Interviewer: How does an antibody grip a surface where clustered carboxylates lie beside hydrophobic side chains and exposed backbone? That is the problem posed by this Nudix hydrolase domain-containing protein from Acinetobacter.

The target is: MSKQFQRDFGVYCCPHIFHKEKPVLVVVRDEDCDWQFLCGNDTDDECHYVGVGHLLDRDTSLEALVNLEKNTGAERDDIEQVWKYFDLA

The starting Fv is: VH: QVQLVQSGAEVKKPGSSVKVSCKASGGAFRRSVFSWVRQAPGQGLEYLGWIKVLSGSTKYNEKFKGRVTITADKSTSTAYMELSSLRSEDTAVYYCARSFGGLGNDARLAYWGQGTMVTVSS VL: DVVMTQSPLSLPVTLGQPASISCRSSQSLLDKDGPTLLYWFQQRPGQSPRRLIFKASNLDSGVPDRFSGSGSGTDFTLKISRVEAEDVGVYYCMQSVGLEPTFGQGTKLEIK

In silico complex, binder last:
């Protein structure tokens, strides 16, 4: 059975993503099963909690990550590159 | 699996400094947030501050601002907490705690070290 | 500053009986768009704290299902359905909203 993100499913995104300044280049499913959508750049500012549908509307390639396991992440160098997976734990 | 191993117990004189290390294994060190928490004998838990390893950003509990320095060394996967101008009331067990992700707006304290006893006495 | 207040501070319980620990925050932890960042920790005698509950009601891995968390807003509860000898220790709630988390004073659970 194919999984999809539910549009109102809550996820974190960094301020650069929230303000539409940078593309999503890093996605993490952390130890608490929270999803974090990050630009990959350093930031001191707080992440925003949003419905994932807002991020998918901007970038449908994120749907490919729906099956990320807990304590894993995916990263890419730019929006045209394939995802490279890594372990957090 | 995530493991945090802290440096050994220390006995210090008032006015000196202590630097406690917290060596991490498992997981992506550079994407971690390390927090420091202390516990005086018979007392509760007191949060000291955190570091985001990726950016090097820190935040300190205002009570300790100016005396606490938190750093991280990516090459050794080790976080550090230094407390200066020690007083007898700084006698406590000092804990490091780790979480993953780039979140800067919460401390999850998911994984804990074994603690480091710091005794400040004349 | 968000102040976390626990009650009771001392909780003697008969083995096999339920236990309930209350935690109140000085400000609502309700975020209309985000999860409730309320956590519970257990510290057994001589050990480091261990996280039991995250986001008010979710059990961490390896935590027995006799533990449960509930509540929202300002009032939160940790329950143990049947206290066992290994549950002796001090329990702390913690809020993590904002950049500076704060702990409750702790509740010492002991066997009568």
């Amino acid at each position: 059975m194919s999984k999809q993100f539910q549009r109102d499913f809550g996820v974190y995104c960094c301020p650069h993503i929230f303000h539409k300044e940078k593309p999503v280049l890093v996605v993490v499913r952390d130890e608490d099963c929270d999803w974090q959508f990050l630009c990959g750049n350093d930031t001191d500012d707080e992440c925003h909690y949003v419905g994932v549908g807002h991020l998918l509307d901007r970038d449908t390639s994120l749907e490919a990550l729906v099956n990320l396991e807990k304590n894993t992440g995916a990263e890419r160098d730019d929006i045209e590159q394939v995802w490279k997976y890594f372990d957090l734990a | 699996q995530v493991q945090l191993v802290q440096s050994g117990a220390e006995v210090k004189k008032p006015g000196s400094s202590v630097k406690v290390s917290c060596k991490a294994s498992g997981g992506a060190f550079r994407r971690s947030v390390f927090s420091w928490v202390r516990q005086a004998p018979g007392q509760g838990l007191e949060y000291l501050g955190w570091i985001k390893v990726l950016s090097g950003s820190t935040k300190y509990n205002e009570k300790f601002k100016g005396r606490v320095t938190i750093t991280a060394d990516k090459s050794t996967s080790t976080a550090y907490m230094e407390l200066s101008s020690l007083r007898s009331e700084d006698t406590a067990v000092y804990y490091c705690a780790r979480s993953f992700g780039g979140l800067g707006n919460d401390a999850r304290l998911a994984y804990w070290g074994q603690g480091t006893m710091v005794t400040v006495s004349s | 500053d968000v102040v976390m207040t626990q009650s009771p501070l001392s909780l003697p319980v008969t083995l096999g009986q339920p236990a309930s620990i209350s935690c109140r925050s000085s400000q609502s932890l309700l975020d209309k768009d985000g999860p409730t960042l309320l956590y519970w920790f257990q510290q057994r005698p001589g050990q480091s704290p261990r996280r039991l509950i995250f986001k008010a009601s979710n059990l961490d891995s390896g935590v027995p299902d006799r533990f449960s968390g509930s509540g929202s807003g300002t009032d939160f509860t940790l329950k143990i359905s049947r206290v066992e000898a290994e549950d002796v220790g001090v329990y702390y709630c913690m809020q993590s909203v904002g950049l500076e988390p704060t702990f409750g004073q702790g509740t010492k659970l002991e066997i009568k």

Designer: It has to replace the water around polar groups while fitting the nonpolar ones. Every structure and outcome here comes from prediction rather than measurement. Binder residues are marked VH or VL, all others are the target's, and numbering is sequential along each chain.

Interviewer: How does VL K55Y stack up against the starting design?

Designer: Far behind, as predicted. VL Lys55 in CDR-L2 forms a salt bridge with Asp34, which tyrosine cannot supply. That loss may be responsible, but the variant cannot be placed reliably on the target. The start remains the current lead.

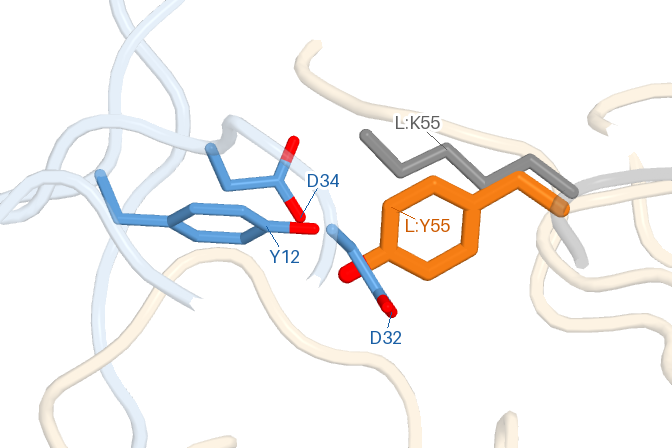
VL K55Y is overlaid on the earlier pose near Tyr12, Asp32 and Asp34, with the old side chain gray, the new orange and target residues blue. Here and below, any dashes link polar atoms that lie close in one sampled model; only those that persist from model to model count as bonds in the text.

Interviewer: Were the binder to carry VH G27M and VH R31N, how would it fare?

Designer: Likely on par, so neither is kept. In CDR-H1, VH Gly27's backbone hydrogen bond with Leu88 and VH Arg31's salt bridge with Glu75 disappear. New contacts from VH Ala28 and VH Arg98 to Leu88 may compensate.

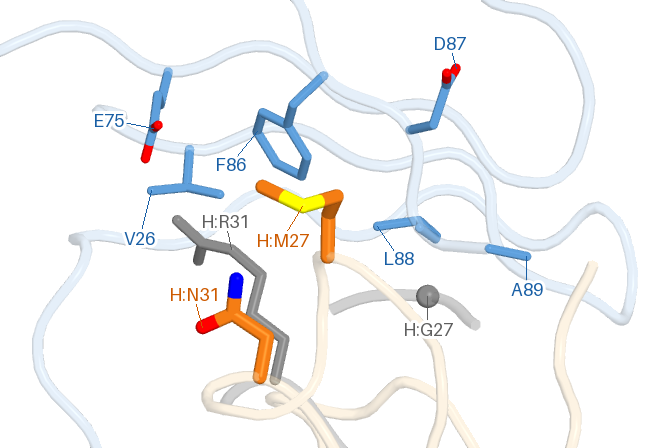
VH R31N and VH G27M are shown with Glu75, Phe86, Asp87 and Leu88.

Interviewer: How does binding shift, if at all, with VH S55Y and VH R108K?

Designer: Predicted binding shifts upward, making this the current lead. Where serine only grazed a target loop, VH Tyr55 in CDR-H2 lies against Gly40, Asn41 and Asp42 and hydrogen-bonds to the Gly40 backbone. VH Lys108 in CDR-H3 keeps arginine's salt bridges to Asp30 and Asp32 and adds Asp34. Either substitution could contribute.

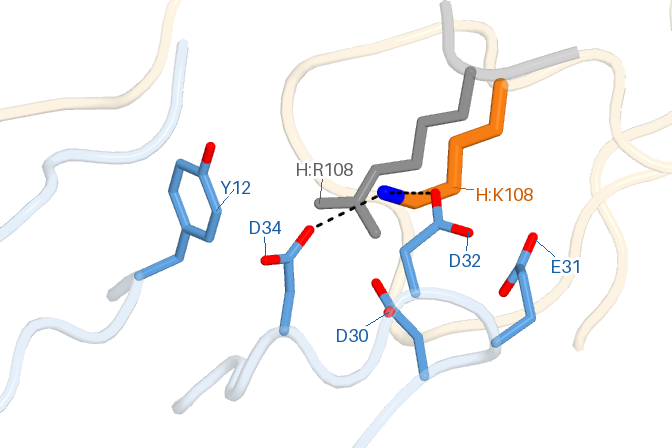
VH R108K is shown with Asp30, Glu31, Asp32 and Asp34.

Interviewer: Is complex formation favoured or disfavoured by VH R31Y with VH F100Y?

Designer: Neither, in the prediction, so the current lead stands. VH Tyr31 trades the Glu75 salt bridge for a hydrogen bond and rests on Val26 and Phe86, while VH Tyr100 adds a bond to the Leu88 backbone. CDR-H2 loses polar contacts with Gly40 and Asp42, possibly offsetting these.

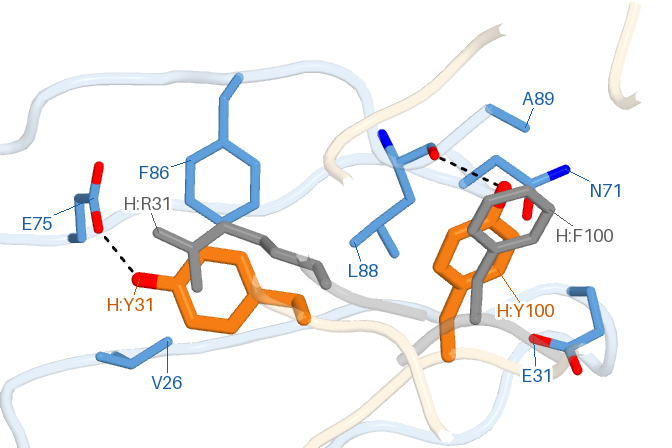
VH F100Y and VH R31Y are shown with Val26, Glu75, Phe86 and Leu88.

Interviewer: Is binding better after VH K52N and VL V97K, or not?

Designer: No, it is predicted to be worse. VH Asn52 loses lysine's salt bridge to Asp42, and neighbouring hydrogen bonds from VH Tyr55 and VH Ser57 go too. Neither residue at VL 97 engages the target steadily, so the VH substitution is the likelier cause.

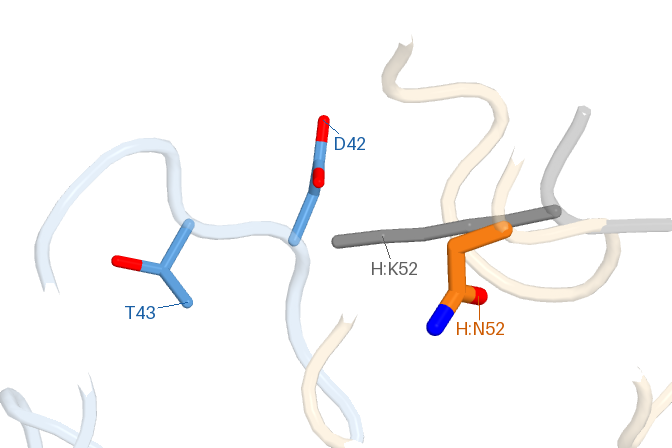
VH K52N is shown with Asp42 and Thr43.

Interviewer: How does VL G98A compare with the current lead?

Designer: Roughly level in modelled binding, and it is not kept. This CDR-L3 glycine only brushes Glu46, and alanine makes no lasting contact, so little seems at stake.

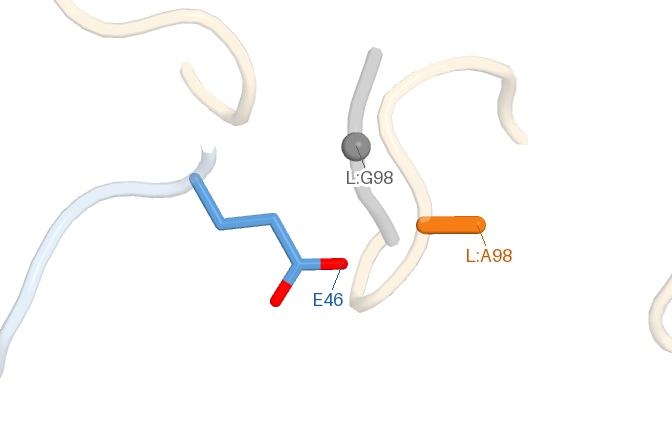
VL G98A is shown with Glu46.

Interviewer: How would the binder fare with VH Y55T?

Designer: Likely worse. Threonine still meets Asn41 and Asp42, but loses the packing and hydrogen bond at Gly40. This trial isolates VH Tyr55, suggesting that its reach along the loop matters.

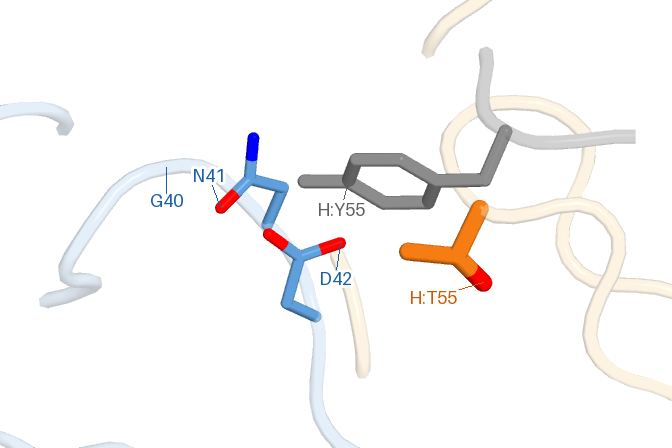
VH Y55T is shown with Gly40, Asn41 and Asp42.

Interviewer: Does binding shift with VH K108G and VL F54Y?

Designer: Sharply downward, in the prediction. Glycine removes the salt bridges to Asp30, Asp32 and Asp34, and VH Asp106 now sits near the like-charged Asp30. VL Tyr54, a framework position, leans on Asp32 as phenylalanine did. The lost charge is the plausible cause, though the substitutions are not separated.

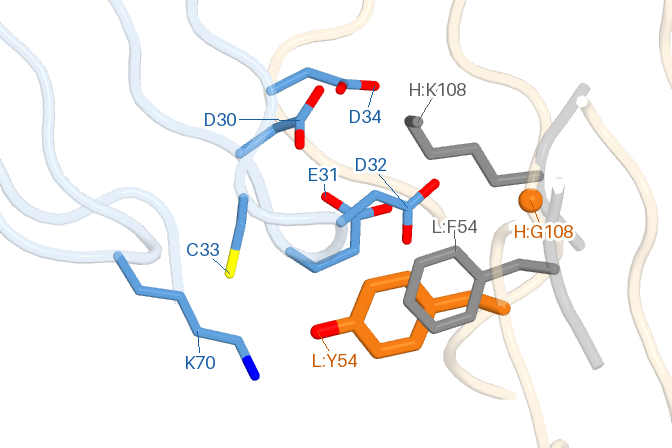
VH K108G and VL F54Y are shown with Asp30, Glu31, Asp32 and Asp34.

Interviewer: Does VH Y55T together with VL P35V favour or disfavour the complex?

Designer: It is predicted to disfavour it. The pose shifts, taking VH Thr55 to Thr43 and Asp44 and moving VH Lys52's salt bridge from Asp42 to Asp44. In CDR-L1, VL Pro35 sat against Tyr12 and Tyr49, whereas valine just skims Tyr12. Threonine is already unfavourable alone, so valine's share is unclear.

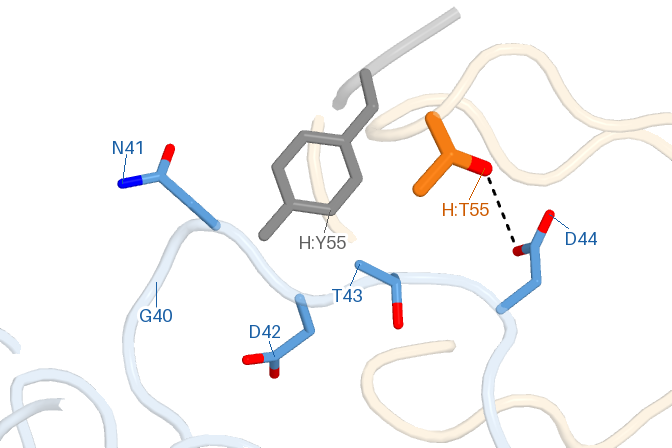
VH Y55T is shown with the loop from Gly40 to Asp44.

Interviewer: Is binding better after VH R31Y and VH K108R, or not?

Designer: Better, by prediction, and this becomes the current lead. VH Tyr31 again covers Val26 and Phe86 and hydrogen-bonds to Glu75, suiting a partly nonpolar patch. VH Arg108 pairs with Glu31 in place of Asp34, keeping Asp30 and Asp32. VH R31Y came out level alongside VH F100Y, so context seems to matter, and neither substitution earns sole credit.

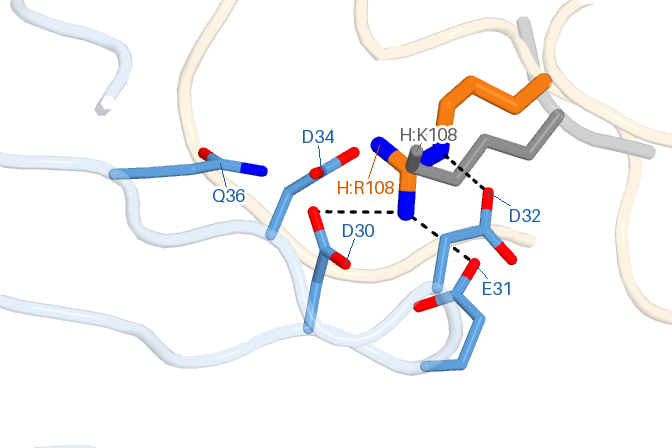
VH K108R is shown with Asp30, Glu31, Asp32 and Asp34.

Interviewer: How does VH G27W with VH G101L stack up?

Designer: Far behind the current lead in predicted binding. Both glycines made only glancing contact. Tryptophan now lies on Leu88 and Ala89, and leucine hardly reaches Gln36, but VH Ala28 loses its hold on Phe86 and Asp87, and VH Phe100 repacks. The added bulk may distort these loops.

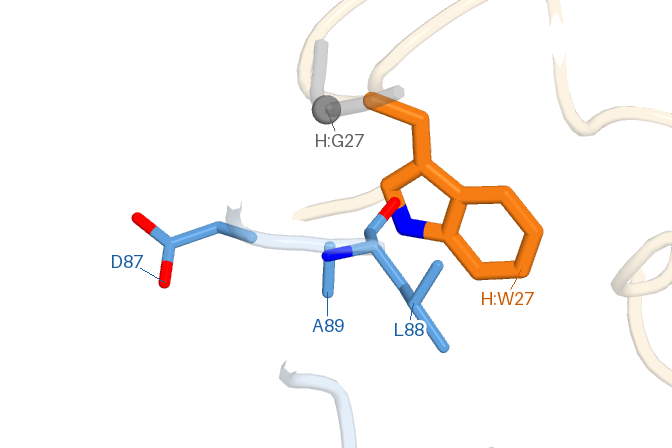
VH G27W is shown with Asp87, Leu88 and Ala89.

Interviewer: Were it to carry VH F100Y and VL F54Y, how would it fare?

Designer: Likely worse. Both rings keep their packing, and VH Tyr100 adds a hydrogen bond to the Leu88 backbone. However, VH Arg108 exchanges Glu31 for Asp34, and VH Lys52 loses its bond to the Thr43 backbone. The hydroxyls may not repay the cost of shedding water.

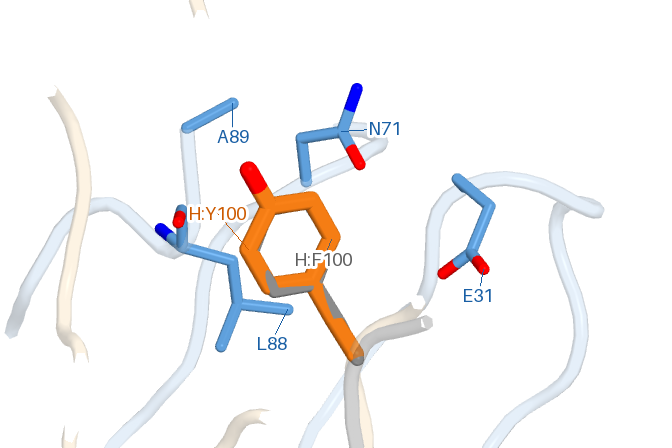
VH F100Y is shown with Glu31, Asn71, Leu88 and Ala89.

Interviewer: Which way, if any, does binding move with VH F100L and VL G34I?

Designer: Downward, as modelled. Leucine keeps phenylalanine's packing partners, Glu31, Leu88 and Ala89, but CDR-H3's backbone bonds to Gln36 rearrange and VH Lys52 loses Asp42. VL Ile34, like glycine, scarcely meets Tyr49. An aromatic ring may seat CDR-H3 better, though this pair cannot establish that.

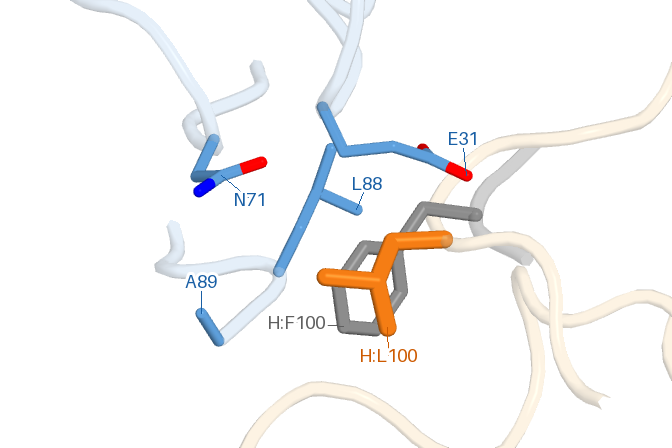
VH F100L is shown with Glu31, Asn71, Leu88 and Ala89.

Interviewer: Is complex formation favoured or disfavoured by VL F54H?

Designer: Favoured, in the prediction, and the substitution joins the current lead. Both rings rest against Asp32, so the contacts do not explain the gain. A smaller, polar ring may suit the acidic surroundings.

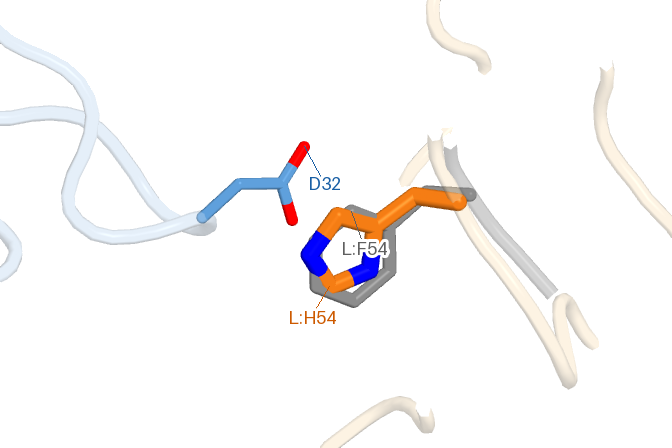
VL F54H is shown with Asp32.

Interviewer: Is binding better after VH S99D and VL G34P, or not?

Designer: No, it is expected to be worse. Proline gains packing against Tyr12 and Tyr49, but aspartate puts a negative charge near Glu31, which serine only brushed. Repulsion plausibly outweighs the added contact.

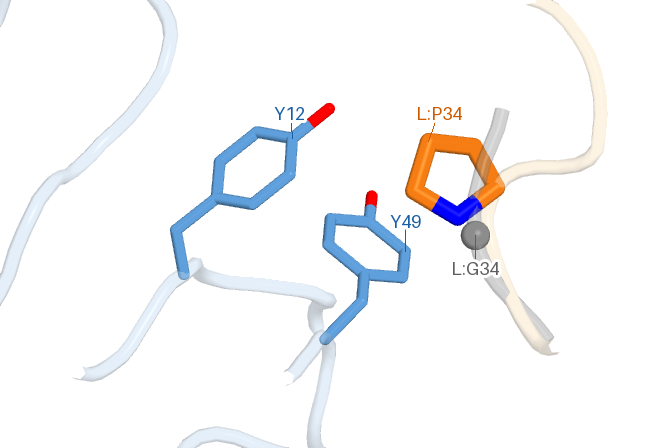
VL G34P is shown with Tyr12 and Tyr49.

Interviewer: Where does VL D33F stand against the current lead?

Designer: Roughly level in computed binding, so it is not kept. Aspartate and phenylalanine both just graze Tyr49, suggesting the ring finds little to bury here.

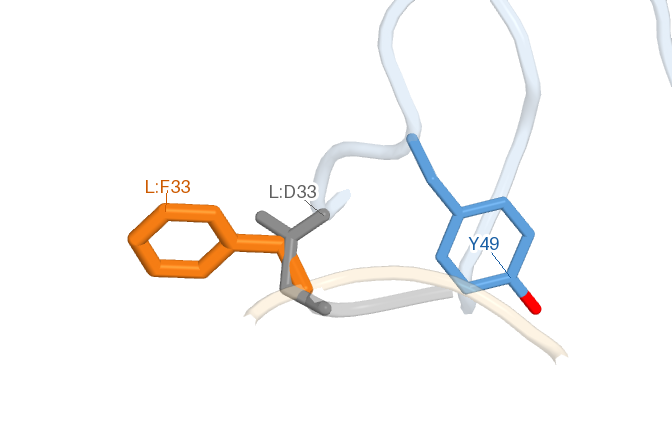
VL D33F is shown with Tyr49.

Interviewer: How would the binder do with VH R98Y and VH Y111A?

Designer: Likely far worse. VH Tyr111's packing against Glu31 disappears, as does VH Arg98's slight contact with Leu88. Both sit at the base of CDR-H3 and may support its shape, but their effects cannot be separated.

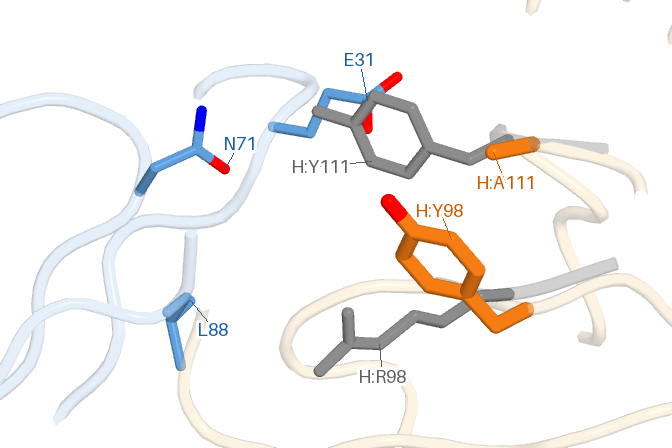
VH Y111A and VH R98Y are shown with Glu31, Asn71 and Leu88.

Interviewer: How does binding shift, if at all, with VL D33F and VL H54F?

Designer: Steeply downward, by prediction. VL Phe33 still grazes Tyr49 and VL Phe54 still meets Asp32, so local contacts do not explain the size of the drop. Since VL D33F alone is level, losing the histidine is the likelier cause.

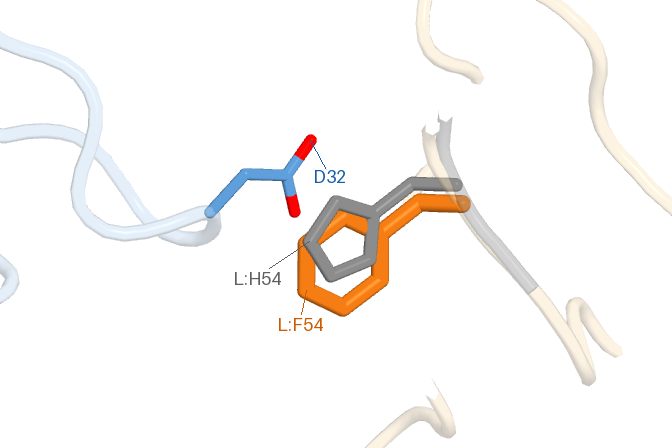
VL H54F is shown with Asp32.

Interviewer: Which design ranks highest overall?

Designer: The one carrying VH R31Y, VH S55Y and VL F54H, with VH 108 back at arginine. Its predicted binding is far better than the start's, and its interface is modelled with confidence.

Its sequence is: VH: QVQLVQSGAEVKKPGSSVKVSCKASGGAFRYSVFSWVRQAPGQGLEYLGWIKVLYGSTKYNEKFKGRVTITADKSTSTAYMELSSLRSEDTAVYYCARSFGGLGNDARLAYWGQGTMVTVSS VL: DVVMTQSPLSLPVTLGQPASISCRSSQSLLDKDGPTLLYWFQQRPGQSPRRLIHKASNLDSGVPDRFSGSGSGTDFTLKISRVEAEDVGVYYCMQSVGLEPTFGQGTKLEIK

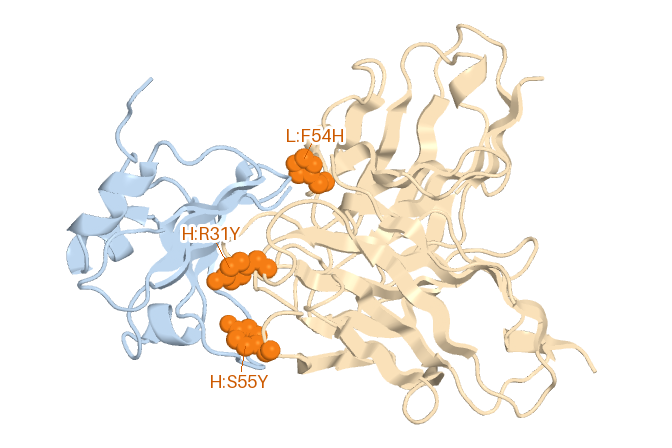
The whole complex shows the target in pale blue and the binder in pale orange, with side chains that differ from the start as orange spheres.

Interviewer: What does this target want from a binder?

Designer: The predictions favour positive charge facing its carboxylates: arginine or lysine at VH 108 beside Asp30 and Asp32, VL Lys55 at Asp34, and VH Lys52 at Asp42. They also favour well-placed rings. The clearest cases are VH Tyr55 along the Gly40 loop and VL His54 against Asp32. Paired trials give less direct support to VH Tyr31 on Val26 and Phe86, VH Phe100 against Leu88 and Ala89, and VH Tyr111 on Glu31.

They argue against removing those charges, placing an acid near Glu31, enlarging VH Gly27 and VH Gly101 together, or stripping the base of CDR-H3. An added contact is a poor guide alone, because its neighbours may lose theirs.